# Designing a minibinder against bacterial ATPase P

The target is ATPase P from bacteria, possibly a single domain of it.

Target sequence: MLKFSIPFRENYDIEELVFDYNGTLATDGKMAEAVYRRLVALARELRVTVITADTYGTVKKELENTGIEVRIISRERGTLEKKEYVESLGRQKVIAFGNGANDALMLEAAAIGVVVMNPEGVSLEAMAKGDLMVASITDALDLIDRPGRLVAGLRR

Starting binder: MTPREQLEALLRRAPEDEPSLRAALRAMIAFADRGQSATVIAGEVSVRLTPNGVGVWLADSPDGKERASRAASAAELLALFEELLDRRR

The two are predicted to dock like this:
Amino acid sequence: MLKFSIPFRENYDIEELVFDYNGTLATDGKMAEAVYRRLVALARELRVTVITADTYGTVKKELENTGIEVRIISRERGTLEKKEYVESLGRQKVIAFGNGANDALMLEAAAIGVVVMNPEGVSLEAMAKGDLMVASITDALDLIDRPGRLVAGLRR
Amino acid sequence: MTPREQLEALLRRAPEDEPSLRAALRAMIAFADRGQSATVIAGEVSVRLTPNGVGVWLADSPDGKERASRAASAAELLALFEELLDRRR
């Protein structure tokens, strides 16, 4: 459980981390080993979900036996299904991470939407619906270990 | 300086080996053109765009030891940005 307060905004009691896979956790379909190890470590402390279409089941196999949930969405309704999943968890308990236009609704629905940049760019729609950006997936994971960064980045 | 001009100045000083920070600054310029706000965190450096201007500070301030500044001039903004980037080394 991750607890913090943002002055003049809200108190947060985060229980759920929801990550998009491609473009967020993975580059060119592959998650770096360092990212994998940190994600597995987080899953010991918080509920971690990777949300993806995973047409060929490769993400599900990659995360087998890690304690990380893989939530499969359709290609046709994926944007809406990501939002619906976050809402089903109780949005006040969720930090969501994404980078694409298909993440925008999920980022808006979560208590905190984090836009994860990569060298190829970021969706302006995701930026508009998220609460803050981080320059890399490493910076995103660092937010959880150092929640003061969330407070500083979101306070007015 | 306008918020767009401030971000362009930051982009010119951002290290070439920080492509994600540079991409973030470019995206923020598009937001400045629309009058929108944004915050980006890159390692220990934070950059915030508001309608009133651009600020930079240390992102790593969970204990409240933030060295935030709202620069009044281009020279002050760039000096603070470079100071904060040097602390990442």

All structures and binding outcomes here are computed predictions, and none has been measured.

## The second helix and the binder's outer surface

Round 1. What does A30E/Q36E do to the starting binder? Its Ala30, in the second helix, rests against target Leu124, while its loop residue Gln36 has no steady contact.

Prediction: The variant is a better predicted binder, and both changes are kept. Glu30 only grazes Leu124 and Glu36 stays clear of the target, so the contacts do not explain the gain.

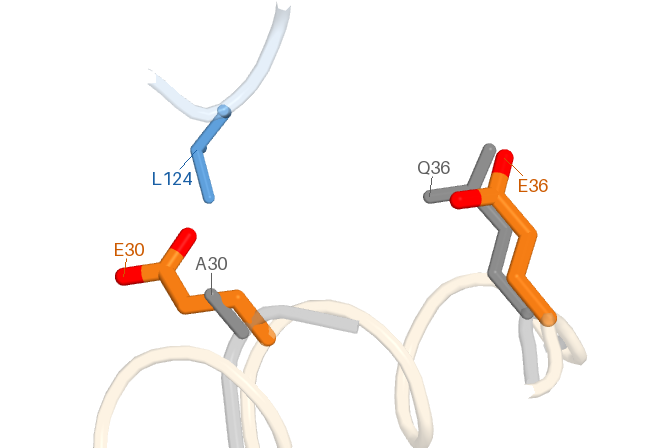
A30E/Q36E near target Leu124, with old side chains in gray, new ones in orange and target residues in blue. Each close-up shows one of several predicted models, with close polar atoms joined by dashes; only those that persist from model to model count as bonds in the text.

Round 2. How does S20A/A27S/A38S compare with the best design so far? Binder Ser20 touches target Met117, Asn118 and Ala135, hydrogen bonding to the Ala135 backbone. Binder Ala27 lies against target Met127, which Ala38 just brushes.

Prediction: It ranks far lower, with no reliable bound arrangement. Losing the Ser20 hydroxyl could be responsible, as could placing polar serines beside a greasy methionine.

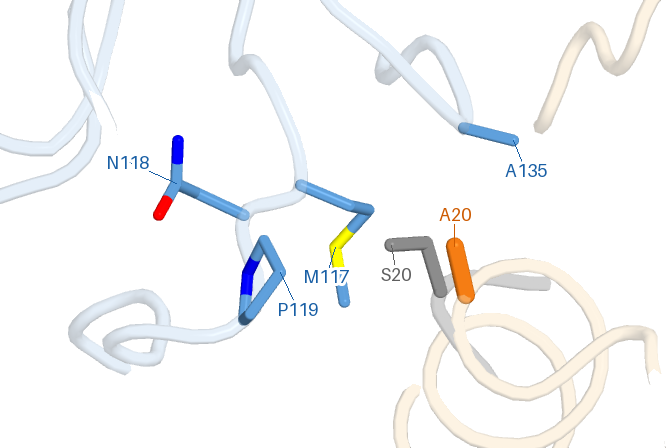
S20A beside target Met117, Asn118, Pro119 and Ala135.

Round 3. What about A9E/S69E, in the binder's first and third helices? Neither original residue touches the target consistently.

Prediction: The ranking is essentially unchanged, and the pair is not kept. Neither glutamate finds a partner, so the added charge probably faces solvent.

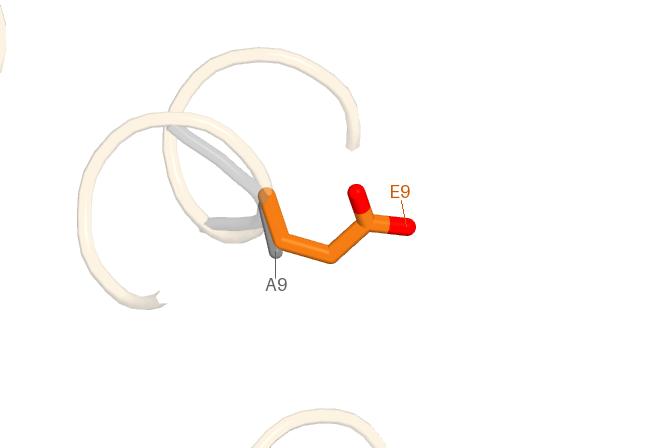
A9E, with no target residue close enough to draw.

Round 4. What follows from S20L/F31V? Binder Ser20 hydrogen bonds to target Ala135, and binder Phe31 nestles against target Leu124, Met127 and Ala128.

Prediction: The modelled interface deteriorates severely, leaving no dependable pose. Leucine adds bulk without a hydroxyl, and valine probably cannot fill the space of an aromatic ring. Either could account for the loss.

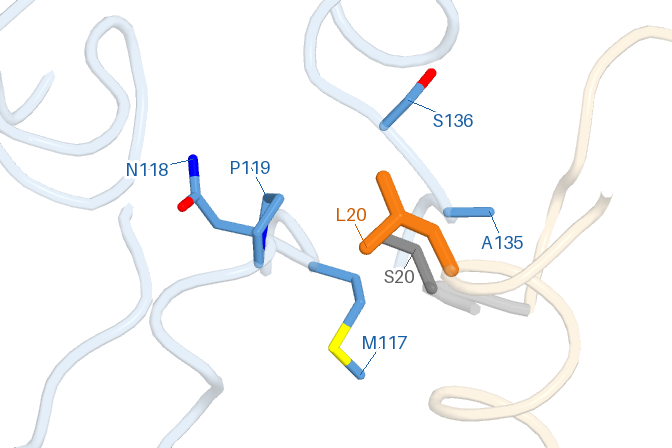
S20L among target Met117, Asn118, Pro119, Ala135 and Ser136.

## The third helix and the first strand

Round 5. How does K65P/S69E fare? Both positions lie in the binder's third helix, and neither holds a steady target contact.

Prediction: It outperforms the best design so far in silico, and both changes are carried forward. Pro65 settles against target Ala152 and Arg155, while Glu69 remains free. Binder Thr39 also gains contact with target Leu132, and binder Pro62 forms a backbone hydrogen bond with Arg155. Proline is the likelier contributor, since S69E was part of a neutral pair earlier. Its ring suits a helix's first turn and replaces a positive charge near an arginine.

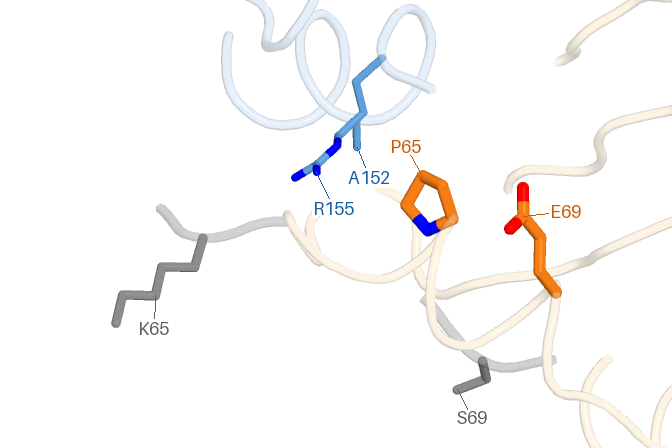
K65P/S69E near target Ala152 and Arg155, with the old binder laid onto the new pose.

Round 6. Where does S20A/A42K lead? Binder Ser20 still bonds to target Ala135, and binder Ala42, in the first strand, lightly touches target Ala135 and Asp139.

Prediction: This is a much poorer predicted binder, without a convincing pose. Lysine might seem a partner for Asp139, but it may be too long for this spot. The missing serine hydroxyl is another suspect.

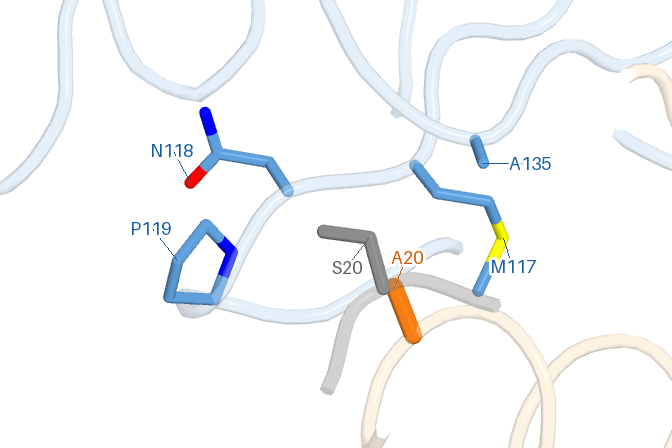
S20A with target Met117, Asn118, Pro119 and Ala135.

Round 7. What is the effect of A38G/A72S/L80R? Binder Ala38 skims target Met133, while Ala72 in a loop and Leu80 in the fourth helix make no lasting contact.

Prediction: The changes are predicted to improve binding, and all three stay. Gly38 still only skims Met133, and the other two remain off the interface. The binder's second helix appears to resettle: Ala27 gains target Met117 and Arg34 gains target Leu124, while Ala24 loses Met117, Phe31 loses Leu124, and Ser20 loses its hydrogen bond. That bond is therefore dispensable in this model. Glycine may permit the shift, though no variant tests it alone.

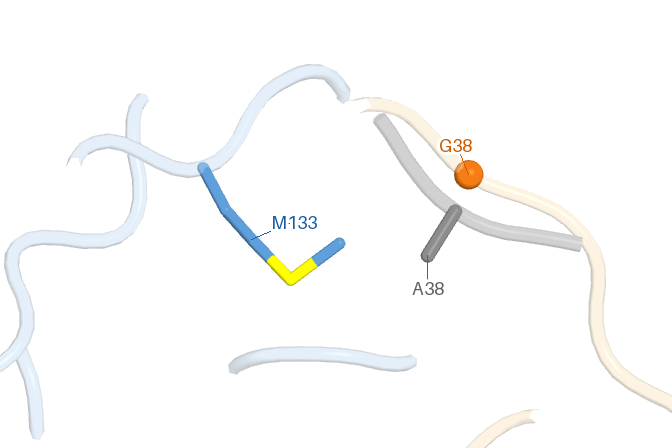
A38G next to target Met133.

## Contacts with the target's arginine-rich end and methionine patch

Round 8. What happens with R34H/A42L/R48L? Binder Arg34 leans on target Leu124, and Ala42 grazes target Ala135 and Asp139. From the binder's second strand, Arg48 hydrogen bonds to the backbone of target Ala152, Gly153 and Arg155.

Prediction: The variant falls far down the ranking, and no pose can be trusted. Leucine cannot donate the hydrogen bonds of Arg48, a plausible cause, although added bulk at 42 or a shorter residue at 34 may also hurt.

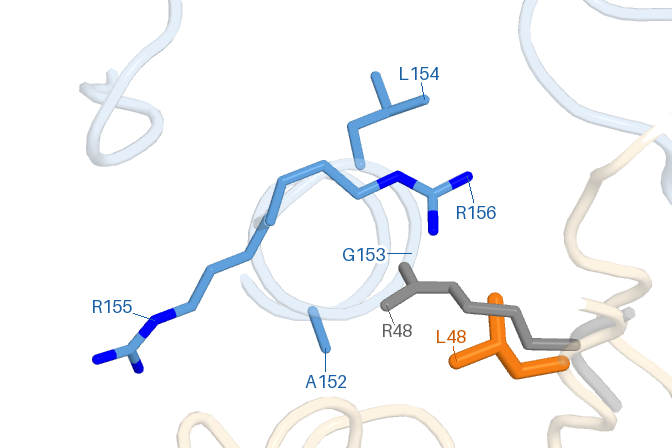
R48L beside target Ala152, Gly153, Leu154, Arg155 and Arg156.

Round 9. What do the tyrosines of F31Y/D60Y bring? Binder Phe31 now contacts target Met127, Ala128 and Met133, and binder Asp60, in a loop, forms salt bridges with target Arg146 and Arg149.

Prediction: The design underperforms by a wide margin in silico. Tyr31 gains a hydrogen bond to the Met127 backbone but leaves Ala128, and binder Met28 loses Met133. Tyr60 lies against Arg149 with both salt bridges gone. The new hydrogen bond probably cannot repay the lost charge pairing and packing.

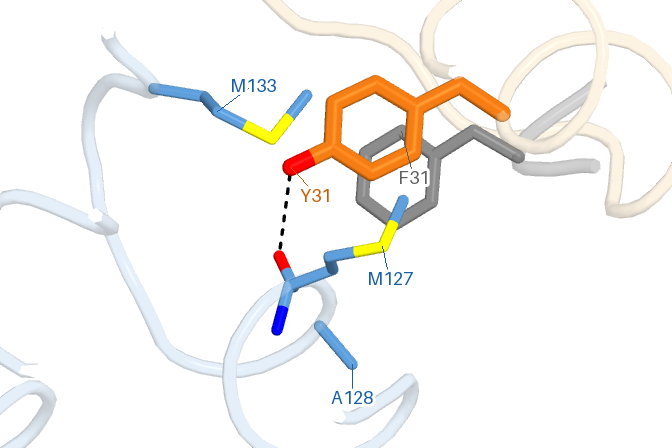
F31Y against target Met127, Ala128 and Met133.

Round 10. How does the binder respond to V40P/P65F? Its Val40, in the first strand, sits on target Met133 and Val134, and its Pro65 on target Ala152 and Arg155.

Prediction: Predicted binding is heavily impaired, with no credible complex. Proline lacks a backbone NH and may distort the strand that pairs with the target, while phenylalanine may be too large for position 65.

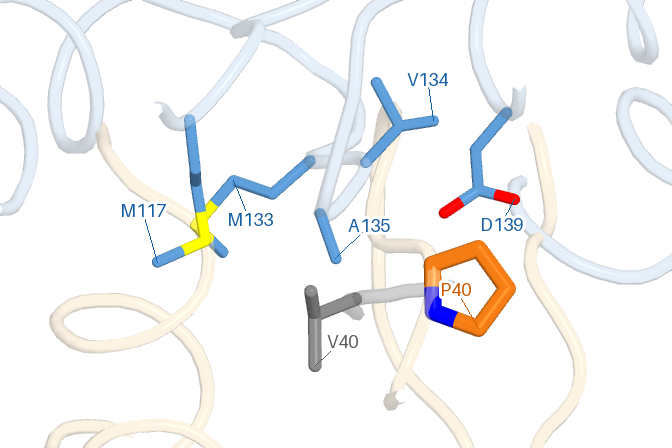
V40P near target Met117, Met133, Val134, Ala135 and Asp139, with the variant laid onto the earlier design's pose.

Round 11. What comes of A24D/E66I? Binder Ala24 is in glancing contact with target Met117 and Ala135, and binder Glu66 forms a salt bridge with target Arg155.

Prediction: It ranks much lower, and its placement on the target is uncertain. Isoleucine cannot make the salt bridge, and aspartate puts a charge beside nonpolar groups. Both may be costly.

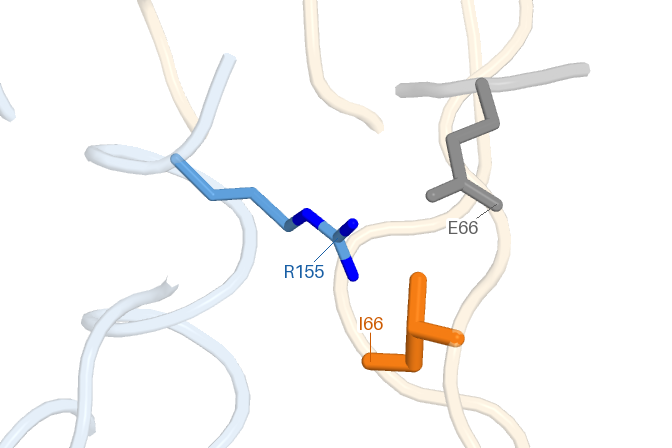
E66I near target Arg155, with the variant laid onto the earlier design's pose.

Round 12. How does E30M/G38A/R48A turn out? Binder Glu30 and Gly38 only brush target Leu124 and Met133, respectively, while binder Arg48 bonds to the target backbone around Gly153.

Prediction: The modelled interface deteriorates sharply. Met30 now lies against Leu124, but Ala38 and Ala48 hold no steady contact. Binder Ser20 regains its hydrogen bond, while Ala27 and Arg34 lose the contacts gained in round 7. Extra nonpolar contact at 30 seemingly cannot offset these losses and the missing arginine.

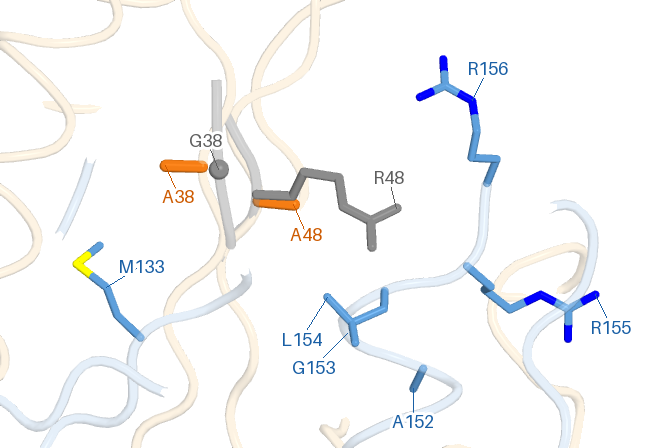
R48A and G38A with target Met133, Ala152, Gly153, Leu154, Arg155 and Arg156.

Round 13. What about R48E/E66D? Binder Arg48 reaches the target backbone at Ala152, Gly153 and Arg155, and binder Glu66 pairs with the Arg155 side chain.

Prediction: The result is a poorer predicted binder. Neither new residue keeps a steady contact. Binder Thr39, Ile41 and Pro65 also lose target Gly153, Arg149 and Ala152, respectively, though binder Glu30 moves closer to target Leu124. Glutamate cannot donate to backbone carbonyls, and aspartate is probably too short to reach Arg155.

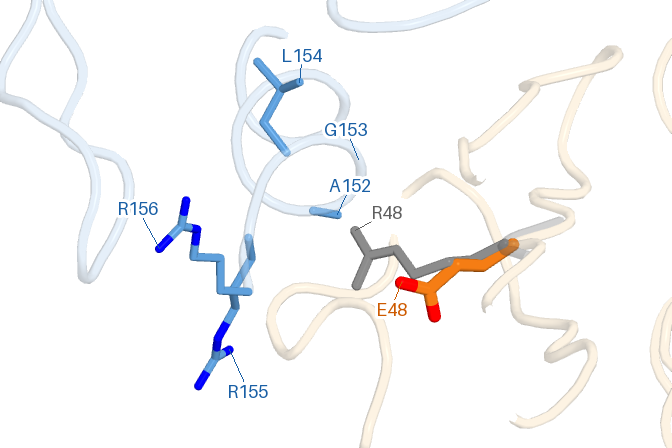
R48E beside target Ala152, Gly153, Leu154, Arg155 and Arg156.

## Side chains along the paired strands

Round 14. What do the larger residues of T39I/V40Y do? Binder Thr39 touches target Leu132 and Gly153 and pairs with Met133 backbone to backbone. Binder Val40 contacts target Met133 and Val134.

Prediction: The variant underperforms heavily in silico. Ile39 keeps those contacts and adds target Leu154, while Tyr40 trades Val134 for target Met117 and Ala135. Binder Ser20 and Ala24 gain contacts, but Ala27, Arg34 and Ile41 lose Met117, Leu124 and Arg149, respectively. The added bulk may push the second helix out of position.

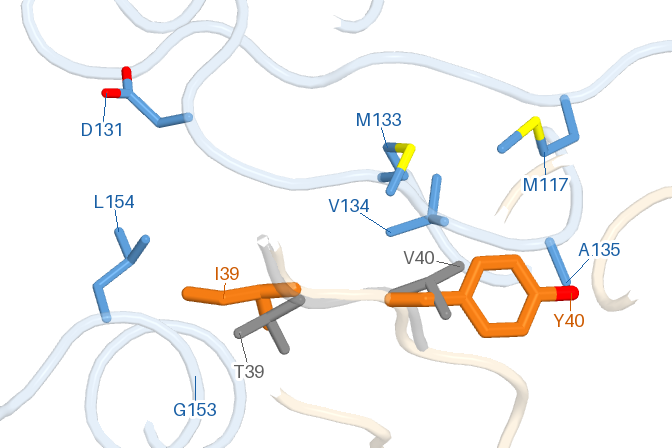
T39I/V40Y among target Met117, Asp131, Met133, Val134, Ala135, Gly153 and Leu154.

Round 15. And V40A/E66K? Binder Val40 covers target Met133 and Val134, and binder Glu66 is salt-bridged to target Arg155.

Prediction: The pair is predicted to impair binding. Ala40 retains only Met133, and Lys66 hardly meets Arg155. Reduced packing and a like charge in place of the salt bridge probably both contribute.

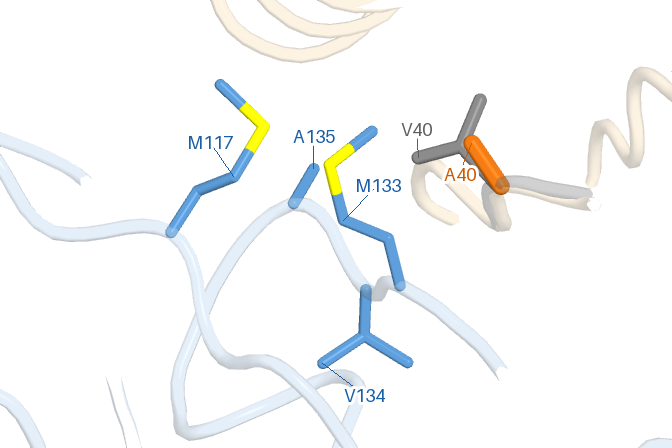
V40A near target Met117, Met133, Val134 and Ala135.

## The whole interface

The best design overall comes from round 7 and carries A30E/Q36E/A38G/K65P/S69E/A72S/L80R. It is a far better predicted binder than the start, with a confidently modelled interface.

Final binder: MTPREQLEALLRRAPEDEPSLRAALRAMIEFADRGESGTVIAGEVSVRLTPNGVGVWLADSPDGPERAERASSAAELLARFEELLDRRR

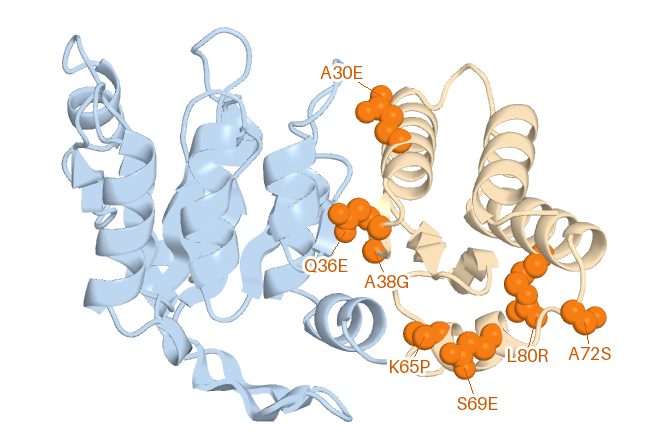
The final complex, with the target pale blue, the binder pale orange and side chains that differ from the start as orange spheres.

What does this target want from a binder? The predictions favor a strand that pairs with the target backbone at Met133 and Ala135, using binder Thr39 and Ile41, with a medium-sized nonpolar Val40 between them. The backbone of binder Gly43 adds hydrogen bonds to target Asp139 and Arg149. Alongside, binder Ala27, Met28 and Phe31 cover the target's methionines, and Arg34 rests on target Leu124.

At the target's arginine-rich end, the models favor Arg48 as a donor to backbone carbonyls, Asp60 opposite target Arg146 and Arg149, a compact Pro65, and Glu66, an acid long enough to reach target Arg155.

The predictions discourage removing those charges, enlarging Ala42, replacing Ser20 or Phe31, adding polar groups at 24 or 27, and putting proline, tyrosine or alanine at 40. Each of these changes came in combination with others, so its individual cost remains an inference.